Fitting a nanobody to a VapC toxin

The surface this binder covers is made of helices and neighbouring loops, with charged and nonpolar side chains lying close together. It belongs to a VapC family toxin from a Rhizobium type II toxin-antitoxin system, and the binder is a nanobody (VHH) of 116 residues. Every structure and binding outcome here comes from computation, and none has been measured.

The target sequence, which may be one domain of the protein: MRVIDSSVWIEILADGPCAGRLLEDVPAPQEIAMPSIIELELAKWIAREADSATLRKFLAFSSQCISAPLDTKRALMAAEVHRDLKLATADAIVYAAALEFEAELVTCDRHFESLPQVLYIPNK

The starting nanobody: EVQLVESGGGQVETGGSLRLSCQASGSGANSYMMAWFRQRPGKEREFVATITSSGRYTTYGSSVKGRFTISRDNAKSTVYLQMNSLKPEDTAVYYCYAFPGSSRSWGQGTQVTVSS

Predicted starting complex, target first:
Amino acid sequence: MRVIDSSVWIEILADGPCAGRLLEDVPAPQEIAMPSIIELELAKWIAREADSATLRKFLAFSSQCISAPLDTKRALMAAEVHRDLKLATADAIVYAAALEFEAELVTCDRHFESLPQVLYIPNK
Amino acid sequence: EVQLVESGGGQVETGGSLRLSCQASGSGANSYMMAWFRQRPGKEREFVATITSSGRYTTYGSSVKGRFTISRDNAKSTVYLQMNSLKPEDTAVYYCYAFPGSSRSWGQGTQVTVSS
């Protein structure tokens, strides 16, 4: 089970220099927990940087993933993660979902680098 | 800065139980998200369990889930690892770890040996 962070999705969708490397760590959709905050971040980026065809493709993929909406339990856990680890709110929500689903978080964001259950892949 | 001292290790038979303790001291001893890691012979250090500073939220490595329970008593500034249904594969040095705002801290470790 993995959570794929927005930083990874954006590099892949933009066909950036690390896209091929990052795809090696993206499993089948049935092995992905998809937090709704990541869907929010991707929808915002796609609206700004891409097109409706890209959005439909991403949503089709995301619909096959395991849904991880921000419910009350996860929100309260994220509040403690935010305080304990000094992560920004969005990062705390993502990490709380990874913990709850016993999932490995795949990310390019250095703020996660030293945390348990994180596969940090520098994108430079 | 937080200081961590593990205790409660020892030898136990397969199927047995053991309880590890991690005493935290220093400024803000109850304010840390805490974890247990272990180092099995010839292996790298691996994640076992974590608990938030409140004690309300916990996670476990897949190899120990359902058998191990992490808990804490903030009145005593102590984090526990209850290990049940022990297997020879659980033989390791167990380390307590604090997720600091500004620093990392490891304990000295405590040996757990599970005999067949």

Residues are numbered sequentially along each chain, not by an antibody scheme. Each variant carries one substitution in the binder and is compared with the parent sequence, meaning the best design so far.

Binder T52, in CDR2, hydrogen-bonds to the target's E80 and rests against it. After T52H, how well does this binder bind? Probably far less well than before. The variant cannot be placed reliably on the target, so the parent sequence stays. A histidine ring may be too large for the space where threonine's hydroxyl meets the glutamate.

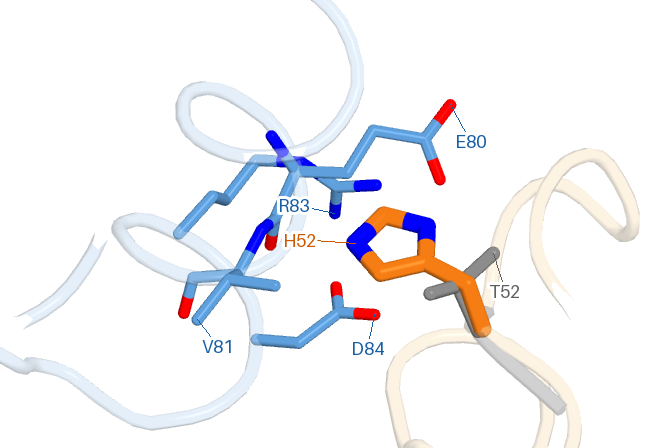
T52H laid onto the earlier pose near target E80, V81, R83 and D84, with the old side chain gray, the new one orange and target residues blue. In every panel, a dashed line is a polar contact in that particular model; the text follows the consensus of the predictions, so the two can differ.

R104, in the binder's CDR3, only grazes target S114. What happens to affinity when R104Y is introduced? Predicted affinity holds about steady, and the substitution is not kept. The tyrosine lies against S114 and binder F99 gains contact with target Y95, while binder T59 loses target L99. These changes may simply offset one another.

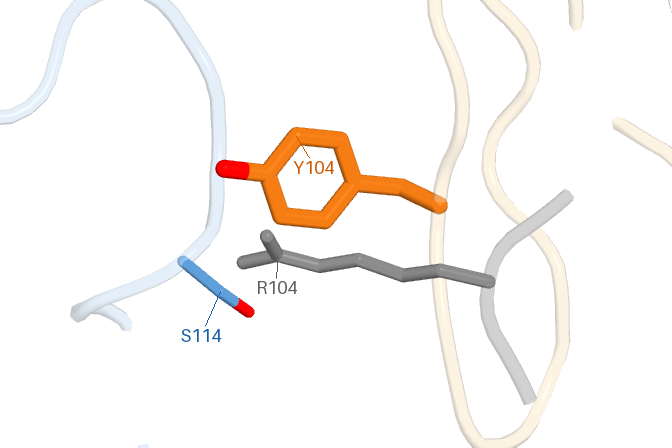
R104Y beside target S114.

Binder T59, in CDR2, sits against target L99. In which direction does T59S shift affinity? Upward; affinity likely rises, and this variant becomes the parent sequence. Serine keeps the contact and adds hydrogen bonds to the backbone of target L99 and to target Q117. Shedding threonine's methyl group probably frees the hydroxyl to turn toward these partners.

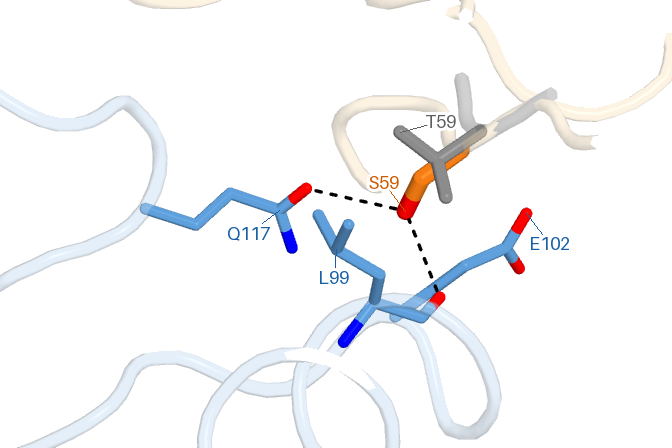
T59S with target L99, E102 and Q117.

R56, also in CDR2, forms a salt bridge with target E80. What is the expected outcome of R56Y? Probably diminished binding, so arginine stays. The tyrosine makes no lasting contact with the target. A neutral ring cannot replace the charge pairing, which is the likely cost.

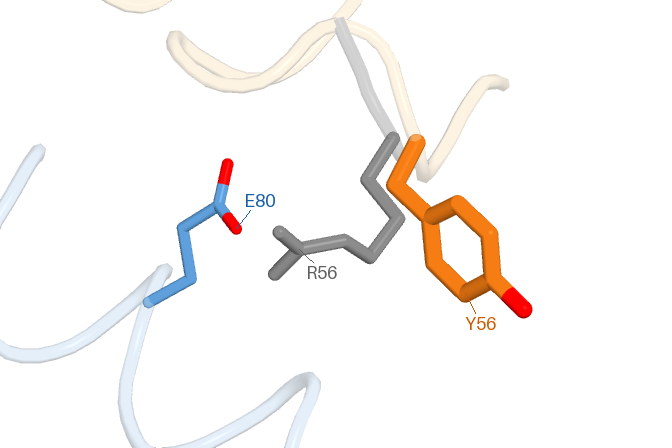
R56Y near target E80.

Suppose T52H is introduced again, now alongside binder S59, with T52 still hydrogen-bonded to target E80. What happens to binding? It is predicted to decrease sharply, and the variant is dropped. Once more no dependable binding position emerges, which suggests that serine at 59 does nothing to make room for the ring.

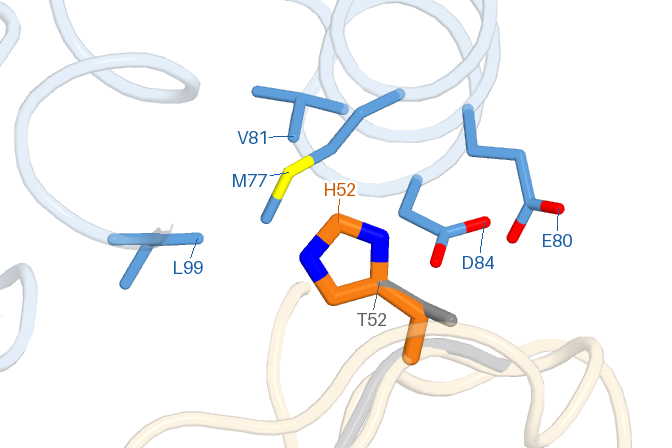
T52H laid onto the earlier pose among target M77, E80, V81, D84 and L99.

Binder S31, in CDR1, just brushes target D84. Is S31N a gain or a loss for binding? Seemingly neither; the prediction is a wash, and serine is retained. Asparagine makes the same faint contact, probably because this position lies at the rim of the interface.

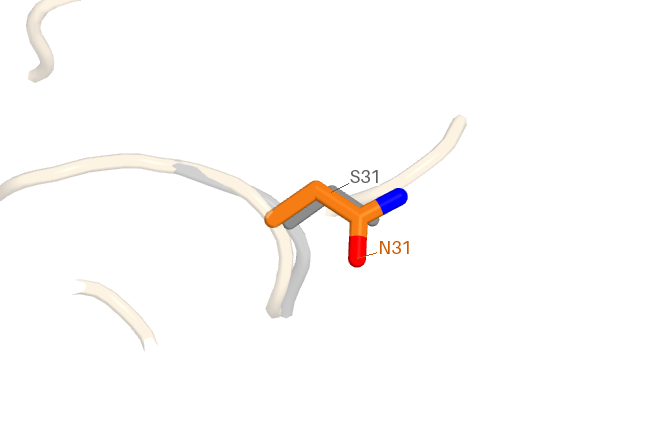
S31N, with no target residue close enough to be drawn.

T50, in the binder's CDR2, lightly touches target L99 and P116. After T50V, how well does the nanobody bind? Probably less well than before, and the parent sequence stands. Valine keeps a faint contact with L99 but loses P116. So small a change in contacts hardly explains the result. The two side chains are similar in shape, so the hydroxyl may matter, perhaps by helping to hold the nanobody's own structure.

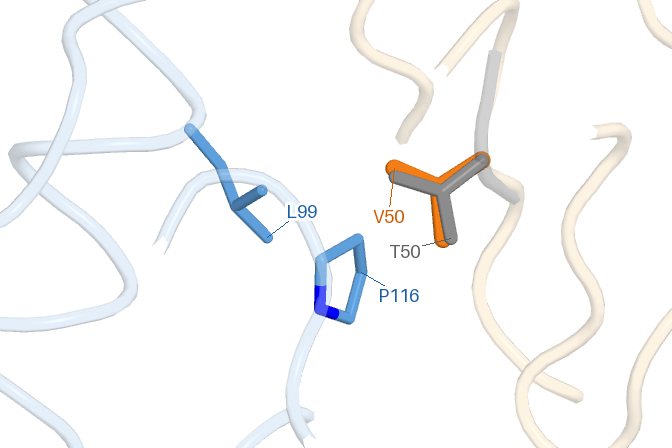
T50V with target L99 and P116.

What happens to affinity when T52Y puts a tyrosine in place of the threonine that hydrogen-bonds to target E80? Predicted affinity falls steeply, so threonine stays. The modelled complex has no trustworthy arrangement. Tyrosine has a hydroxyl too, but carries it at the far end of a ring. Together with histidine, this points to a tight site that needs a short side chain.

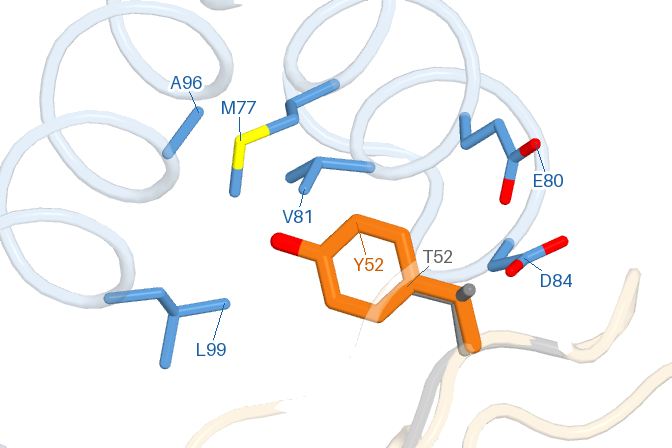
T52Y among target M77, E80, V81, D84, A96 and L99.

Binder Y57, in CDR2, lies across target M77 and E80. Which way does Y57R shift affinity? Downward; affinity likely drops a long way, and the variant is set aside. It finds no convincing position on the target. A flexible, charged side chain is probably a poor replacement for a flat ring over a methionine, even with a glutamate nearby.

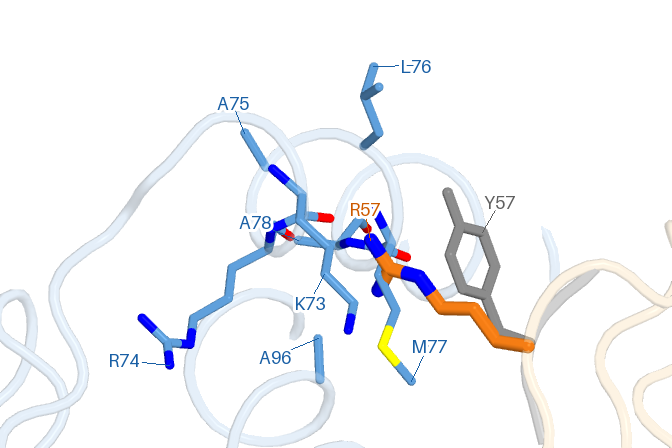
Y57R laid onto the earlier pose near target residues including K73, R74, L76 and M77.

What is the expected outcome of Y57V, which places a small nonpolar residue where the ring meets target M77 and E80? Probably diminished binding, and tyrosine is kept. Valine holds on to M77 and picks up target L99, but loses E80. It seems too small to cover the same stretch of helix.

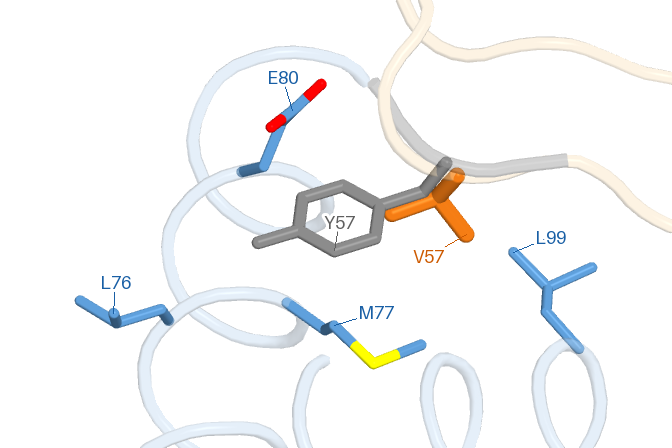
Y57V with target L76, M77, E80 and L99.

Binder G101, in CDR3, has no consistent contact with the target at this stage. If G101W is introduced, what happens to binding? Predicted binding decreases, so glycine remains. The large indole earns only a glancing touch on target H111. The contacts do not account for the loss, though the loop may need glycine's backbone freedom.

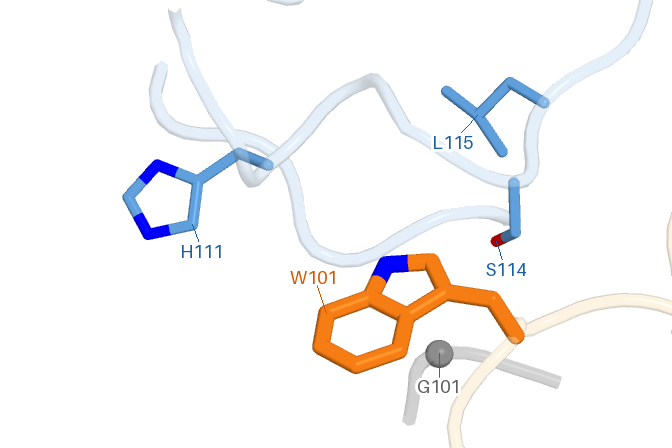
G101W near target H111, S114 and L115, with the old binder laid onto the new pose.

Y57L offers a leucine in place of the ring that rests on target M77 and E80. Is it a gain or a loss? Seemingly a loss in predicted binding, and it is not carried forward. Leucine reaches target M77, A96, L99 and E100, yet gives up E80 just as valine does. Touching more residues is not enough. All three replacements suggest that tyrosine's broad, flat shape is what suits this spot.

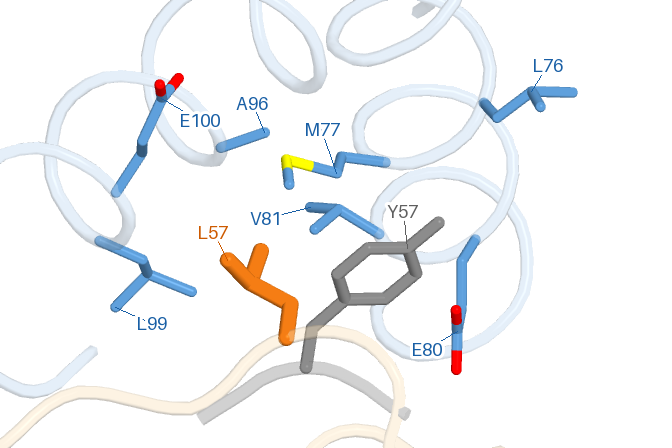
Y57L among target residues including M77, E80, A96, L99 and E100.

Binder S54, in CDR2, hydrogen-bonds to target E80. After S54G, how well does this binder bind? Probably far less well than before, so serine stays. The bond to E80 disappears, leaving only a slight touch on target R83. That hydroxyl appears to be a key partner for the carboxylate, and glycine may also loosen the loop.

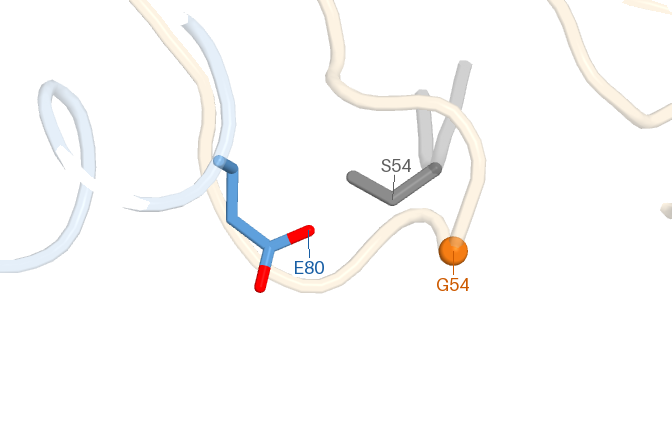
S54G beside target E80.

Binder F99, in CDR3, nestles against target L85, L115 and P116. What happens to affinity when F99L is introduced? Predicted affinity rises, and the variant becomes the parent sequence. Leucine keeps only P116, but the neighbouring binder residue P100 now meets target L85. The smaller side chain may let the loop settle more comfortably on this nonpolar patch.

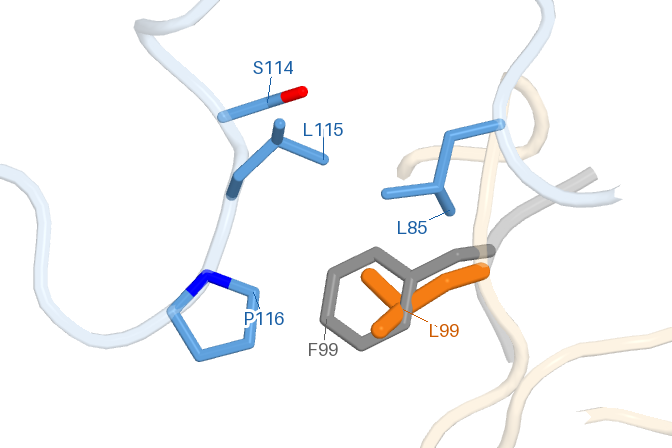
F99L with target L85, S114, L115 and P116.

In which direction does affinity shift with S31D, which puts a negative charge where binder S31 skims target D84? Neither direction; affinity is likely about unchanged, and the substitution is not adopted. Aspartate skims D84 in the same way. As with asparagine, the side chain is probably too peripheral to matter, even when like charges are involved.

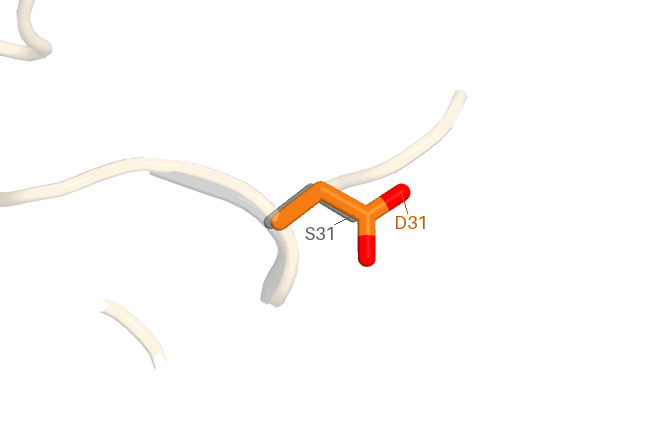
S31D, with no target residue near enough to be shown.

Binder P100, in CDR3, now leans on target L85. What is the expected outcome of P100R? Probably improved binding, and this variant is the new parent sequence. The arginine itself only brushes target D84, with no salt bridge seen. Elsewhere, binder M33 trades target D84 for Y95, and binder A35 and T50 close onto target P116. The gain may come from the nanobody reseating once proline's constraint is lifted, possibly helped by a positive charge near the aspartate.

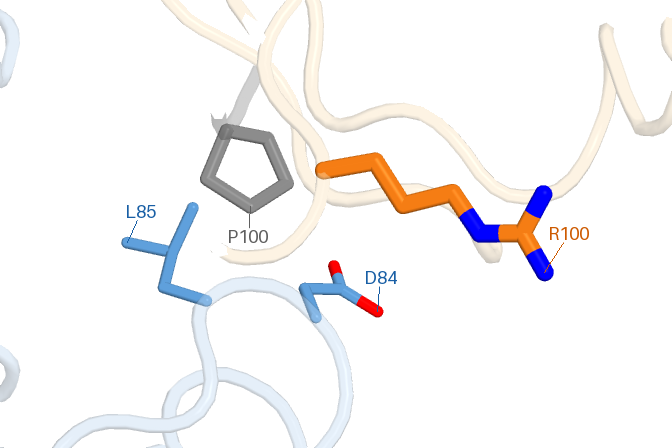
P100R with target D84 and L85.

Binder S53, in CDR2, hydrogen-bonds to target D84 through both side chain and backbone. Suppose S53L is introduced; what happens to binding? It is predicted to decrease, and the parent sequence is kept. Leucine touches D84 but forms neither bond. Binder T52 also stops pressing against target E80, and binder L99 loses its contact with target L85. A bulky nonpolar group against a carboxylate probably both removes the bonds and nudges its neighbours away.

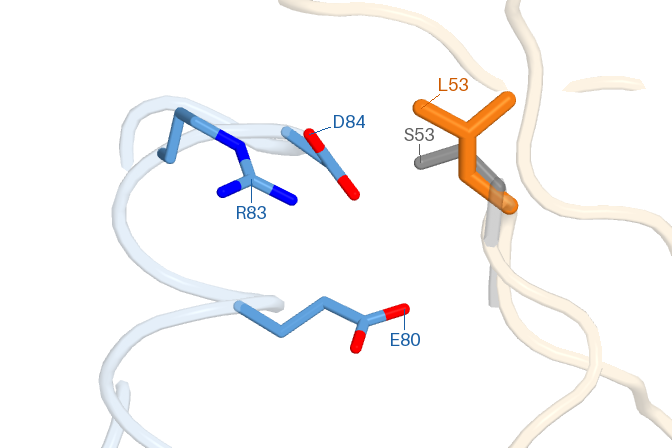
S53L with target E80, R83 and D84.

The best design overall carries T59S, F99L and P100R. It is predicted to bind far better than the starting nanobody, and its interface is modelled with confidence.

Its sequence: EVQLVESGGGQVETGGSLRLSCQASGSGANSYMMAWFRQRPGKEREFVATITSSGRYTSYGSSVKGRFTISRDNAKSTVYLQMNSLKPEDTAVYYCYALRGSSRSWGQGTQVTVSS

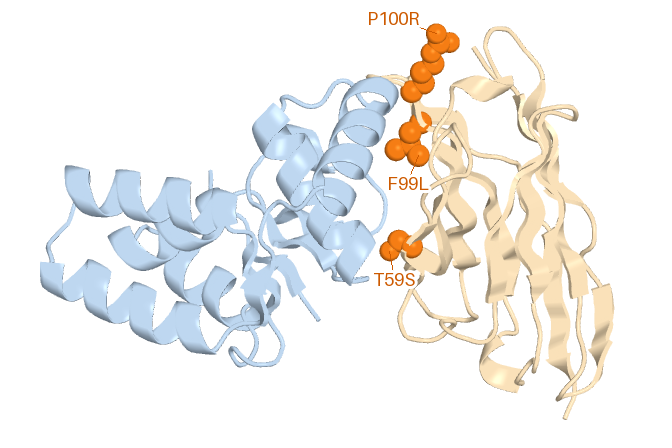
The whole final complex, with the target pale blue, the binder pale orange and the side chains that differ from the start as orange spheres.

On this target, the predictions favor a binder that meets the acidic pair E80 and D84 with short hydrogen-bond donors. In the binder's CDR2, T52 and S54 bond to E80, S53 bonds to D84, and R56 adds a salt bridge to E80. Beside them, binder position 57 is best served by tyrosine, covering target L76, M77 and E80, and position 59 by serine, which reaches the backbone of target L99 and also Q117. Binder K65 pairs with target E102.

The target's nonpolar patch of L85, Y95, L115 and P116 is covered in the final model by binder M33, A35, F37, F47, T50, Y97 and L99. Here the predictions favor leucine over phenylalanine at binder position 99, followed by arginine rather than proline at 100. Binder positions 31 and 104 tolerate the substitutions tried without a clear gain. The changes to avoid in the binder are rings at 52, loss of the hydroxyl at 50, 53 or 54, loss of the charge at 56, arginine or an aliphatic side chain at 57, and tryptophan in place of G101.